# Fitting a nanobody to SdhE

This site on the FAD assembly factor SdhE from Hydrogenovibrio poses a chemical problem: greasy leucine, methionine and aromatic side chains lie among charged glutamates and arginines. A binder has to cover the former without stranding the latter away from water. All structures and outcomes here are computer predictions, and no binding was measured.

Target sequence: MYQLLTPTWQILTEELQRKALANACRRGNAETEVLLKPYVSQLKNEDERILFARLLEQEDQALFEWMMDEMQAPDEFRELIRNIRRHYLQVEGSF

Starting nanobody: DVQLQASGGGSVQAGGSLRLSCVASQNINSFLLVGWYRQVPGSQRERVALIFARRPQYAGSVEGRFTISRDNAKNSIYLQMNNLKPEDSAVYYCRALSEYDYWGQGTQVTVSS

A model of the two together, with the target as the first chain:
């Protein structure tokens, strides 16, 4: 389980926050990483980075299942999950 | 809007095989998730076999016995079910997920002892 929102998070620059998030997207399964990692560049502000960090702190199996069905996720993550999937589809649709 | 039509269900003896087909009304090659779920009365739908982010995924109970495949030219998804067991009896639904979530009508599989 990842811990991203430690006391040091608040003193990281935006660039370092993005690097921490990108590294935390590396999980035990490739499907989760393929969906999550491209989305880091889409995070516009710190509130979005914090919500994404909270998502990344969740268990691997739960995250995997939520990417297949956002209705199983806590309410706070559902729109974020839809946005992650939409971004993936835009990238894959370009191929 | 995508229409999904599942077929290929039926009744078989334990140890038998069936092949399910799902035909989509349009190209689903780039969809995030295509595949099969099943449901017995009184239970939630459960994942059976999916192609998710271009990778096959199987429920543990069917791994080694079921194989998902697709034919992109025919907009079709298949489920080859071998060594069927009575606990595989269910309505099987195909699913295709893009920005929108599409489901077929289902096809009944009944496996008798």
């Amino acid at each position: 389980m990842y811990q991203l929102l430690t006391p040091t998070w608040q003193i990281l620059t935006e660039e370092l926050q993005r690097k921490a998030l990108a590294n935390a997207c590396r999980r035990g399964n490739a499907e989760t990483e393929v969906l999550l990692k491209p989305y880091v560049s889409q995070l516009k502000n710190e509130d979005e980075r914090i919500l994404f960090a909270r998502l990344l702190e969740q268990e691997d199996q739960a995250l995997f299942e939520w990417m297949m069905d956002e209705m199983q996720a806590p309410d706070e993550f559902r729109e974020l999950i839809r946005n992650i999937r939409r971004h993936y589809l835009q990238v894959e649709g370009s191929f | 809007d995508v229409q999904l039509q599942a077929s290929g269900g039926g009744s078989v003896q334990a140890g038998g095989s069936l092949r399910l087909s799902c035909v989509a009304s349009q190209n689903i090659n780039s969809f995030l998730l295509v595949g099969w779920y099943r449901q017995v009365p009184g239970s939630q739908r459960e994942r059976v076999a999916l192609i998710f982010a271009r990778r096959p995924q199987y429920a543990g109970s069917v791994e080694g016995r079921f194989t998902i495949s697709r034919d992109n030219a025919k907009n079709s998804i298949y489920l080859q079910m071998n060594n069927l067991k009575p606990e595989d009896s269910a309505v099987y639904y195909c699913r295709a997920l893009s920005e929108y979530d599409y489901w077929g009508q289902g096809t009944q599989v009944t496996v008798s002892s």

Numbering runs sequentially along each chain, with no antibody scheme. Each candidate is made from the incumbent, the best design so far, and compared with it. Substitutions are always in the binder.

## L97F

What happens when CDR3's Leu97 becomes aromatic? The candidate scores far below the incumbent. Leu97 only grazes the target's Met68 and Arg85, and with phenylalanine no reliable pose emerges. A rigid ring may not fit there, though the contacts cannot confirm this.

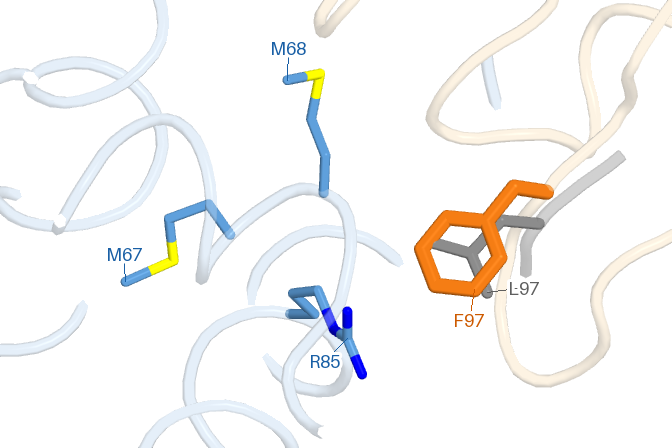
L97F near the target's Met67, Met68 and Arg85, with the old side chain gray, the new one orange and target residues blue. Dashes in these pictures mark polar contacts in a single prediction; the discussion ignores those that don't recur across predictions.

## A53W and R55G

How does CDR2 take one side chain enlarged and another removed? This pair scores below the incumbent. Trp53 keeps alanine's contact with the target's Glu31 and adds Val34, while Gly55 gives up arginine's packing against Ala30 and Glu31. The binder gains backbone hydrogen bonds elsewhere, but its Phe52 loses the target's Leu35 and Met67. Neither substitution can be blamed alone.

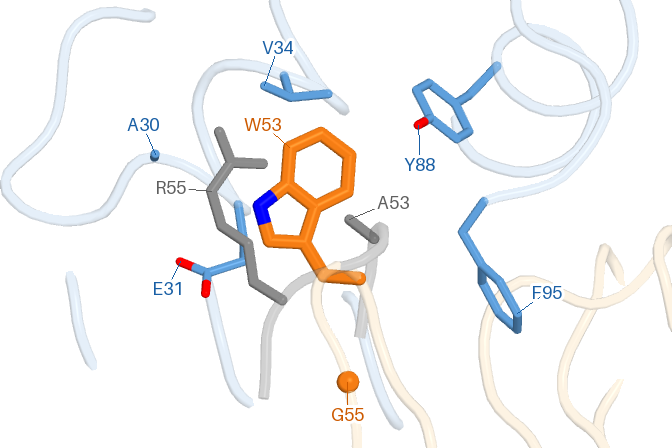
A53W and R55G with the target's Ala30, Glu31, Val34, Tyr88 and Phe95.

## L32G

How much does the side chain at CDR1 position 32 matter? Without it, the design scores far below the incumbent. Leu32 nestles against the target's Leu35, Arg85 and Tyr88, whereas glycine yields no dependable pose. Removing that nonpolar bulk probably leaves a gap and loosens the loop.

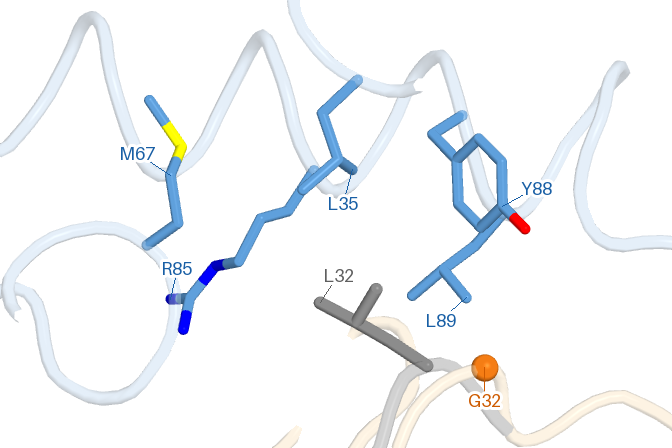
L32G beside the target's Leu35, Met67, Arg85, Tyr88 and Leu89.

## F52L

Can leucine stand in for CDR2's Phe52? The candidate scores below the incumbent. Phenylalanine spans the target's Glu31, Leu35, Phe64, Met67 and Met68. Leucine misses Leu35 and Met67, and the binder's Ala53 slips off Glu31. The smaller side chain seems to underfill this largely hydrophobic patch.

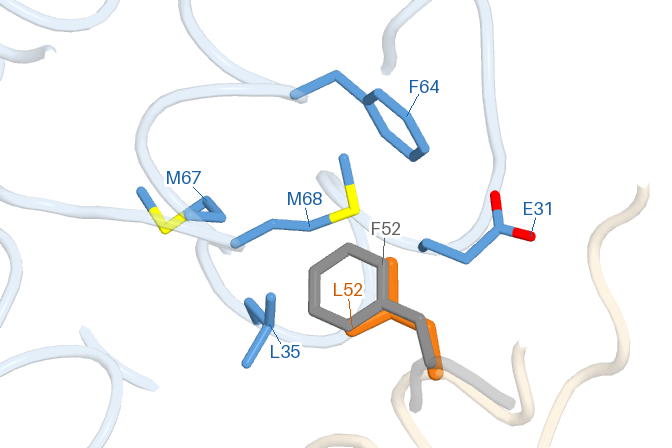
F52L among the target's Glu31, Leu35, Phe64, Met67 and Met68.

## L50V and F52S

What if both of these CDR2 residues shrink? The result scores far below the incumbent, and the complex cannot be placed with confidence. Leu50 only brushes the target's Met68, so trading Phe52's broad packing for a small polar serine is the likelier cause, but the pair does not separate them.

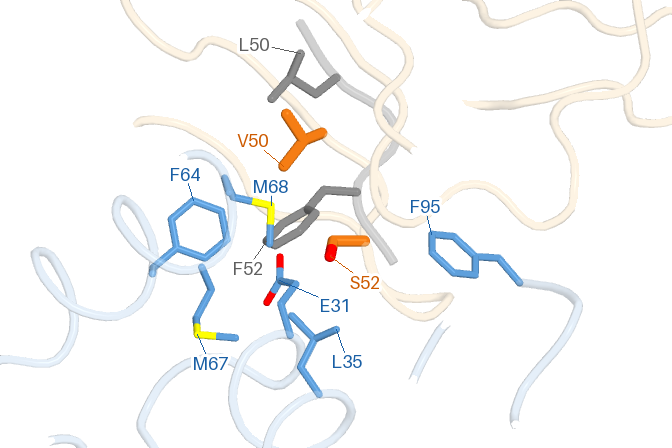
L50V and F52S with the target's Glu31, Leu35, Phe64, Met67, Met68 and Phe95.

## F52W

How does a larger ring fare at position 52? Tryptophan scores far below the incumbent. Phenylalanine's seat between the target's Leu35, Phe64 and methionines gives way to an uncertain pose. Taken with leucine, this suggests a space that is particular about size and shape.

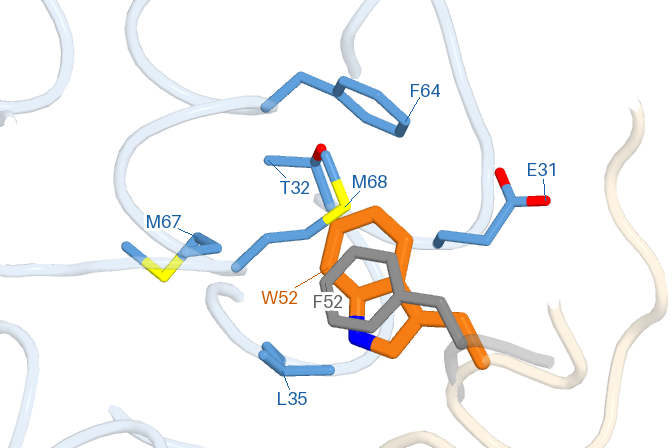
F52W amid the target's Glu31, Thr32, Leu35, Phe64, Met67 and Met68.

## S98T

Does an extra methyl group in CDR3 register? The candidate scores about level with the incumbent, which stays. Serine and threonine alike hardly reach the target's Leu89. The binder's CDR1 picks up contacts with Leu89 and Phe95 of the target, while its Phe52 loses Met67, for no net benefit.

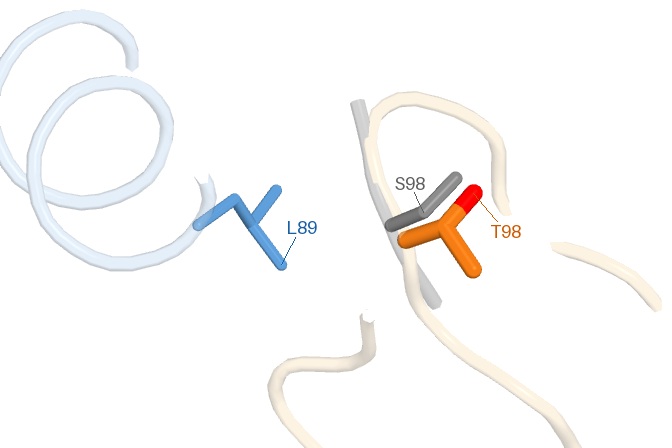
S98T next to the target's Leu89.

## Q57R and S98T

What does the same threonine do alongside an arginine in CDR2? Together they score above the incumbent, and both are carried forward. Arg57 retains glutamine's packing on the target's Phe64, adding a salt bridge to its Glu31 and a hydrogen bond to its Asn29. Thr98 still just skims Leu89, and the binder's Leu97 settles against Met68.

Since S98T alone made little difference, arginine probably supplies the gain. Its long stem can lie against a ring while its positive tip meets an acid.

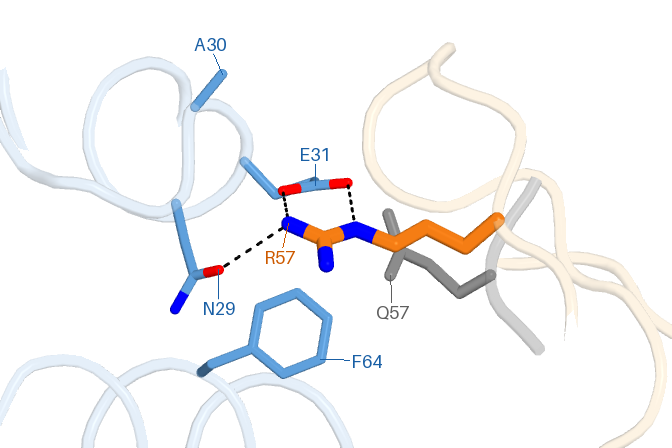
Q57R with the target's Asn29, Ala30, Glu31 and Phe64.

## R54P

What does proline do in the middle of CDR2? It scores far below the incumbent. Arg54, which forms a salt bridge with the target's Glu92 in the starting model, is replaced and no trustworthy pose remains. Proline removes the charge and the backbone NH and also restricts the loop, any of which could matter.

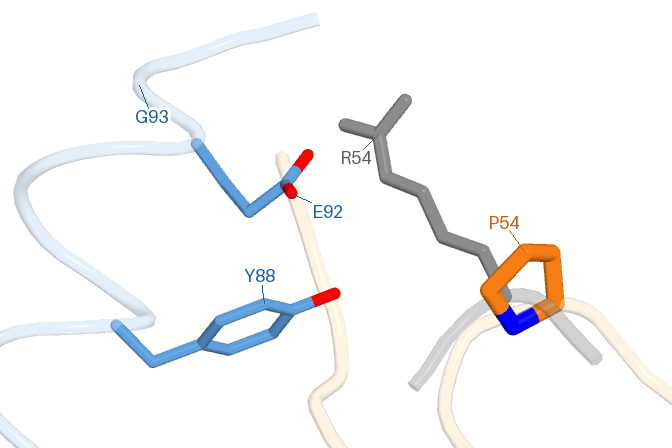
R54P near the target's Tyr88, Glu92 and Gly93.

## L32Y

How does tyrosine compare with leucine in CDR1? The two score about the same, so leucine stays. Tyr32 keeps the target's Leu35, Arg85 and Tyr88, reaches Met67 and Leu89, and hydrogen-bonds to the Met67 backbone. However, the binder's Arg57 loses its hydrogen bond to the target's Asn29, and its Leu97 shifts from Met68 to Arg85. Gains and losses may cancel.

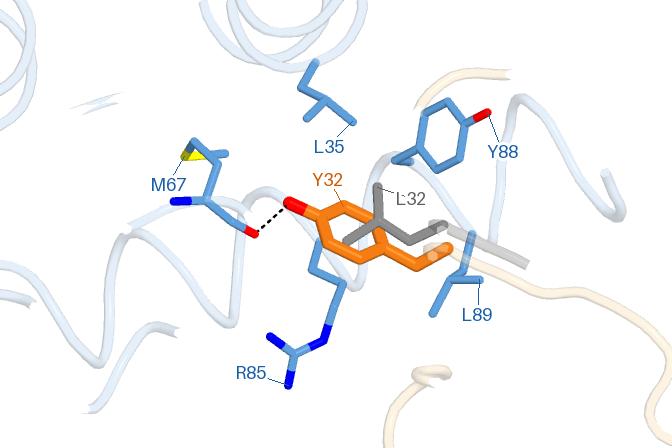
L32Y with the target's Leu35, Met67, Arg85, Tyr88 and Leu89.

## F52R

What follows from a positive charge at position 52? This candidate scores far below the incumbent. Phe52 rests on the target's Glu31, Phe64, Met67 and Met68, but arginine produces no settled pose. Even with Glu31 close by, burying a charge among nonpolar groups is probably too costly.

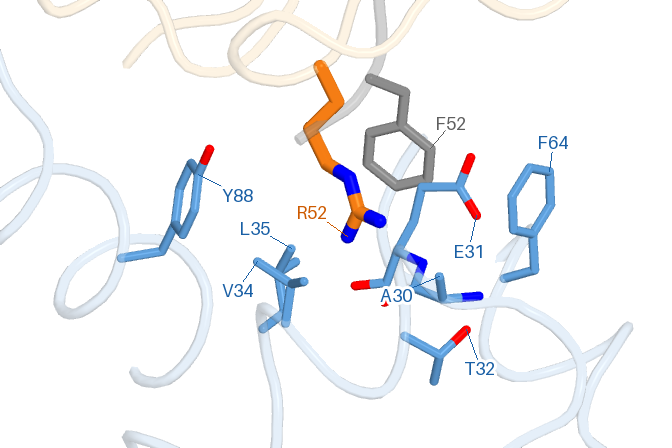
F52R laid onto the earlier design's pose, with target residues including Glu31, Leu35, Phe64 and Tyr88.

## S30Y

Does a ring at CDR1 position 30 change things? The design scores on a par with the incumbent and is not kept. Ser30 lightly touches the target's Leu89, Glu92, Gly93 and Phe95. Tyrosine leans on Ser94, and the binder's Arg54 gains packing on Phe95. This looks like a tolerant edge of the interface.

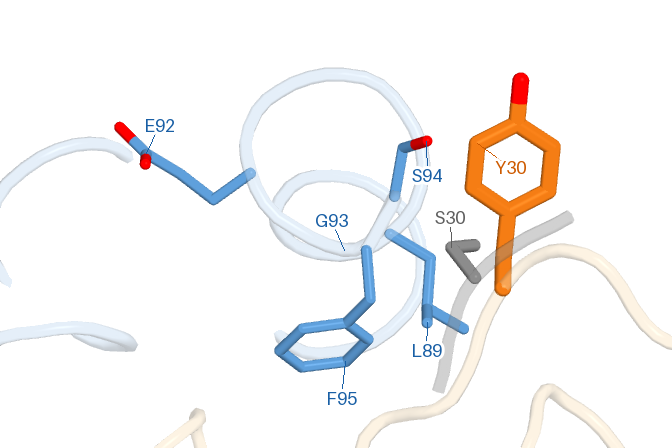
S30Y beside the target's Leu89, Glu92, Gly93, Ser94 and Phe95.

## F52E

And a negative charge at position 52? Glutamate scores far below the incumbent. No convincing pose replaces the ring's contacts with the target's Glu31, Phe64, Met67 and Met68. A carboxylate would be poorly solvated here and might also repel Glu31.

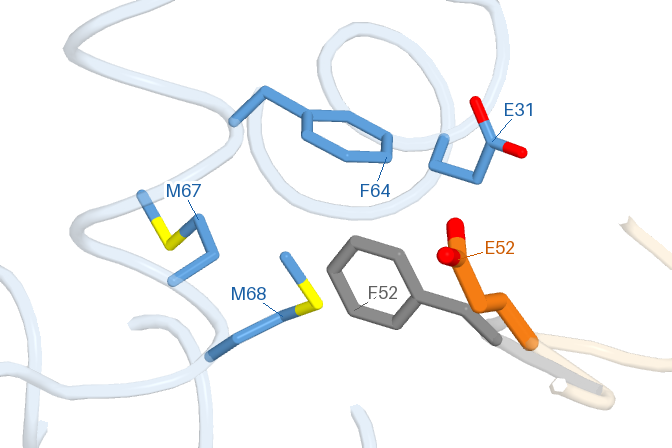
F52E laid onto the earlier design's pose, with the target's Glu31, Phe64, Met67 and Met68.

## A53L

What does leucine make of CDR2 position 53? It scores above the incumbent and is carried forward. Alanine meets only the target's Glu31, while leucine also reaches Leu35, Tyr88 and Phe95. The binder's Leu32 trades Leu35 for Leu89 and Phe95, its Leu50 closes on Met68, and its Arg55 stops packing on Ala30 and Glu31.

Leucine plausibly fills nonpolar space that alanine leaves open. The earlier tryptophan reached Val34 instead, but came with R55G, so it sets no firm size limit.

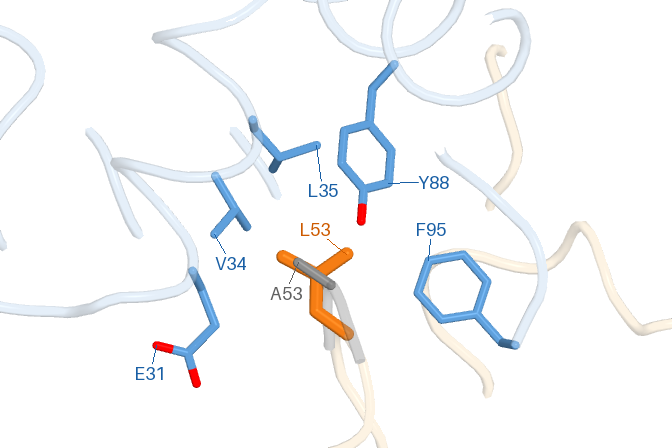
A53L among the target's Glu31, Val34, Leu35, Tyr88 and Phe95.

## D101T

What comes of neutralizing an acid in CDR3? The candidate scores above the incumbent and takes its place. Asp101 sits close to the target's Asp69, like charge against like, whereas threonine makes no lasting contact. Relief of that repulsion is the likely explanation, even though the binder's Thr98 loses a backbone hydrogen bond to the target's Arg85.

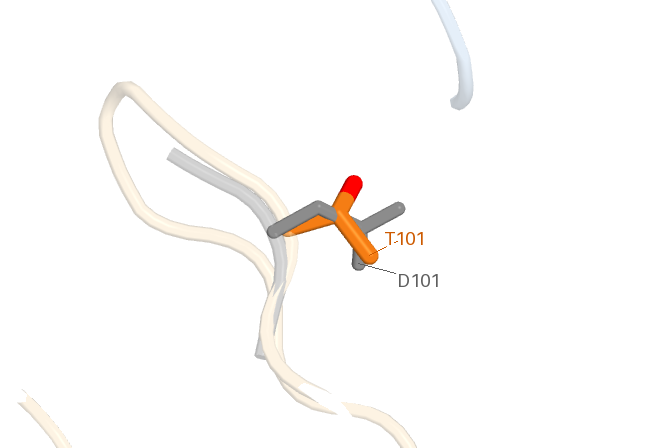
D101T, with no target residue close enough to be drawn.

## R54L and L97E

How does the design respond if CDR2 loses a charge and CDR3 gains one? It scores far below the incumbent. By now Arg54 hydrogen-bonds to the backbone of the target's Ser94 and lies against Phe95, while leucine sits by Ala30 and Glu31 instead. Glu97 forms a salt bridge with the target's Arg85 but lacks leucine's contact with Met68.

The binder's Leu32 and Asn72 also let go of Phe95, and its Glu99 loses a backbone hydrogen bond to Arg85. The new ion pair apparently cannot offset these losses, though neither substitution is tested alone.

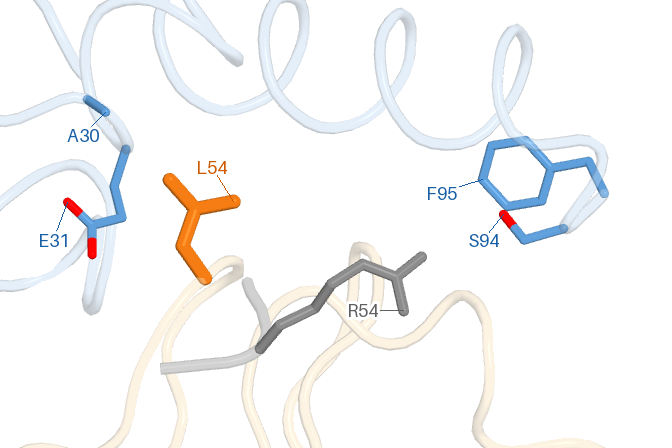
R54L with the target's Ala30, Glu31, Ser94 and Phe95.

## The final design

The best design carries A53L, Q57R, S98T and D101T. It scores far above the starting nanobody, and its interface is predicted with confidence.

Final sequence: DVQLQASGGGSVQAGGSLRLSCVASQNINSFLLVGWYRQVPGSQRERVALIFLRRPRYAGSVEGRFTISRDNAKNSIYLQMNNLKPEDSAVYYCRALTEYTYWGQGTQVTVSS

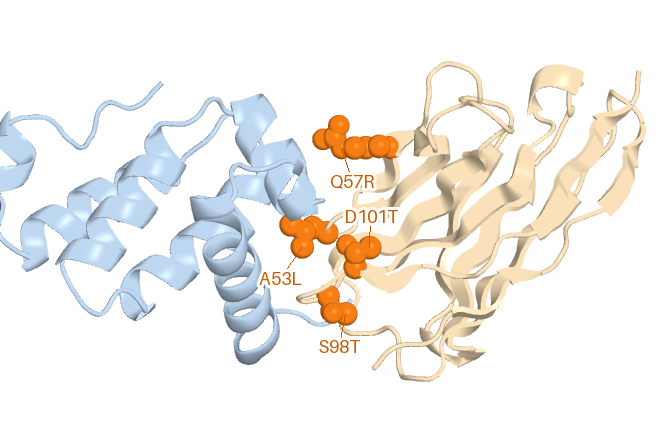
The whole final complex, with the target pale blue, the binder pale orange and side chains that differ from the start as orange spheres.

## What this target wants

The predictions favor a closely fitted hydrophobic center. The binder's Phe52 covers the target's Leu35, Phe64, Met67 and Met68, and every replacement tried fares worse. Leucine at 53 extends that packing to Tyr88 and Phe95. Position 32 wants a substantial side chain, with leucine and tyrosine about equal, and leucine suits position 97 against Met68 and Arg85.

Around that center, they favor complementary charges: arginine at binder position 57 facing the target's Glu31, and a neutral residue at 101 near Asp69. The binder's Arg54 is best kept against the target's Ser94 and Phe95. Its Glu99 pairs with the target's Arg86 in both the starting and final models, though it is never varied. Positions 30 and 98 seem more forgiving.

The predictions argue against charge or a change of size at binder position 52, glycine at 32, proline at 54, phenylalanine at 97 and an acid beside the target's Asp69.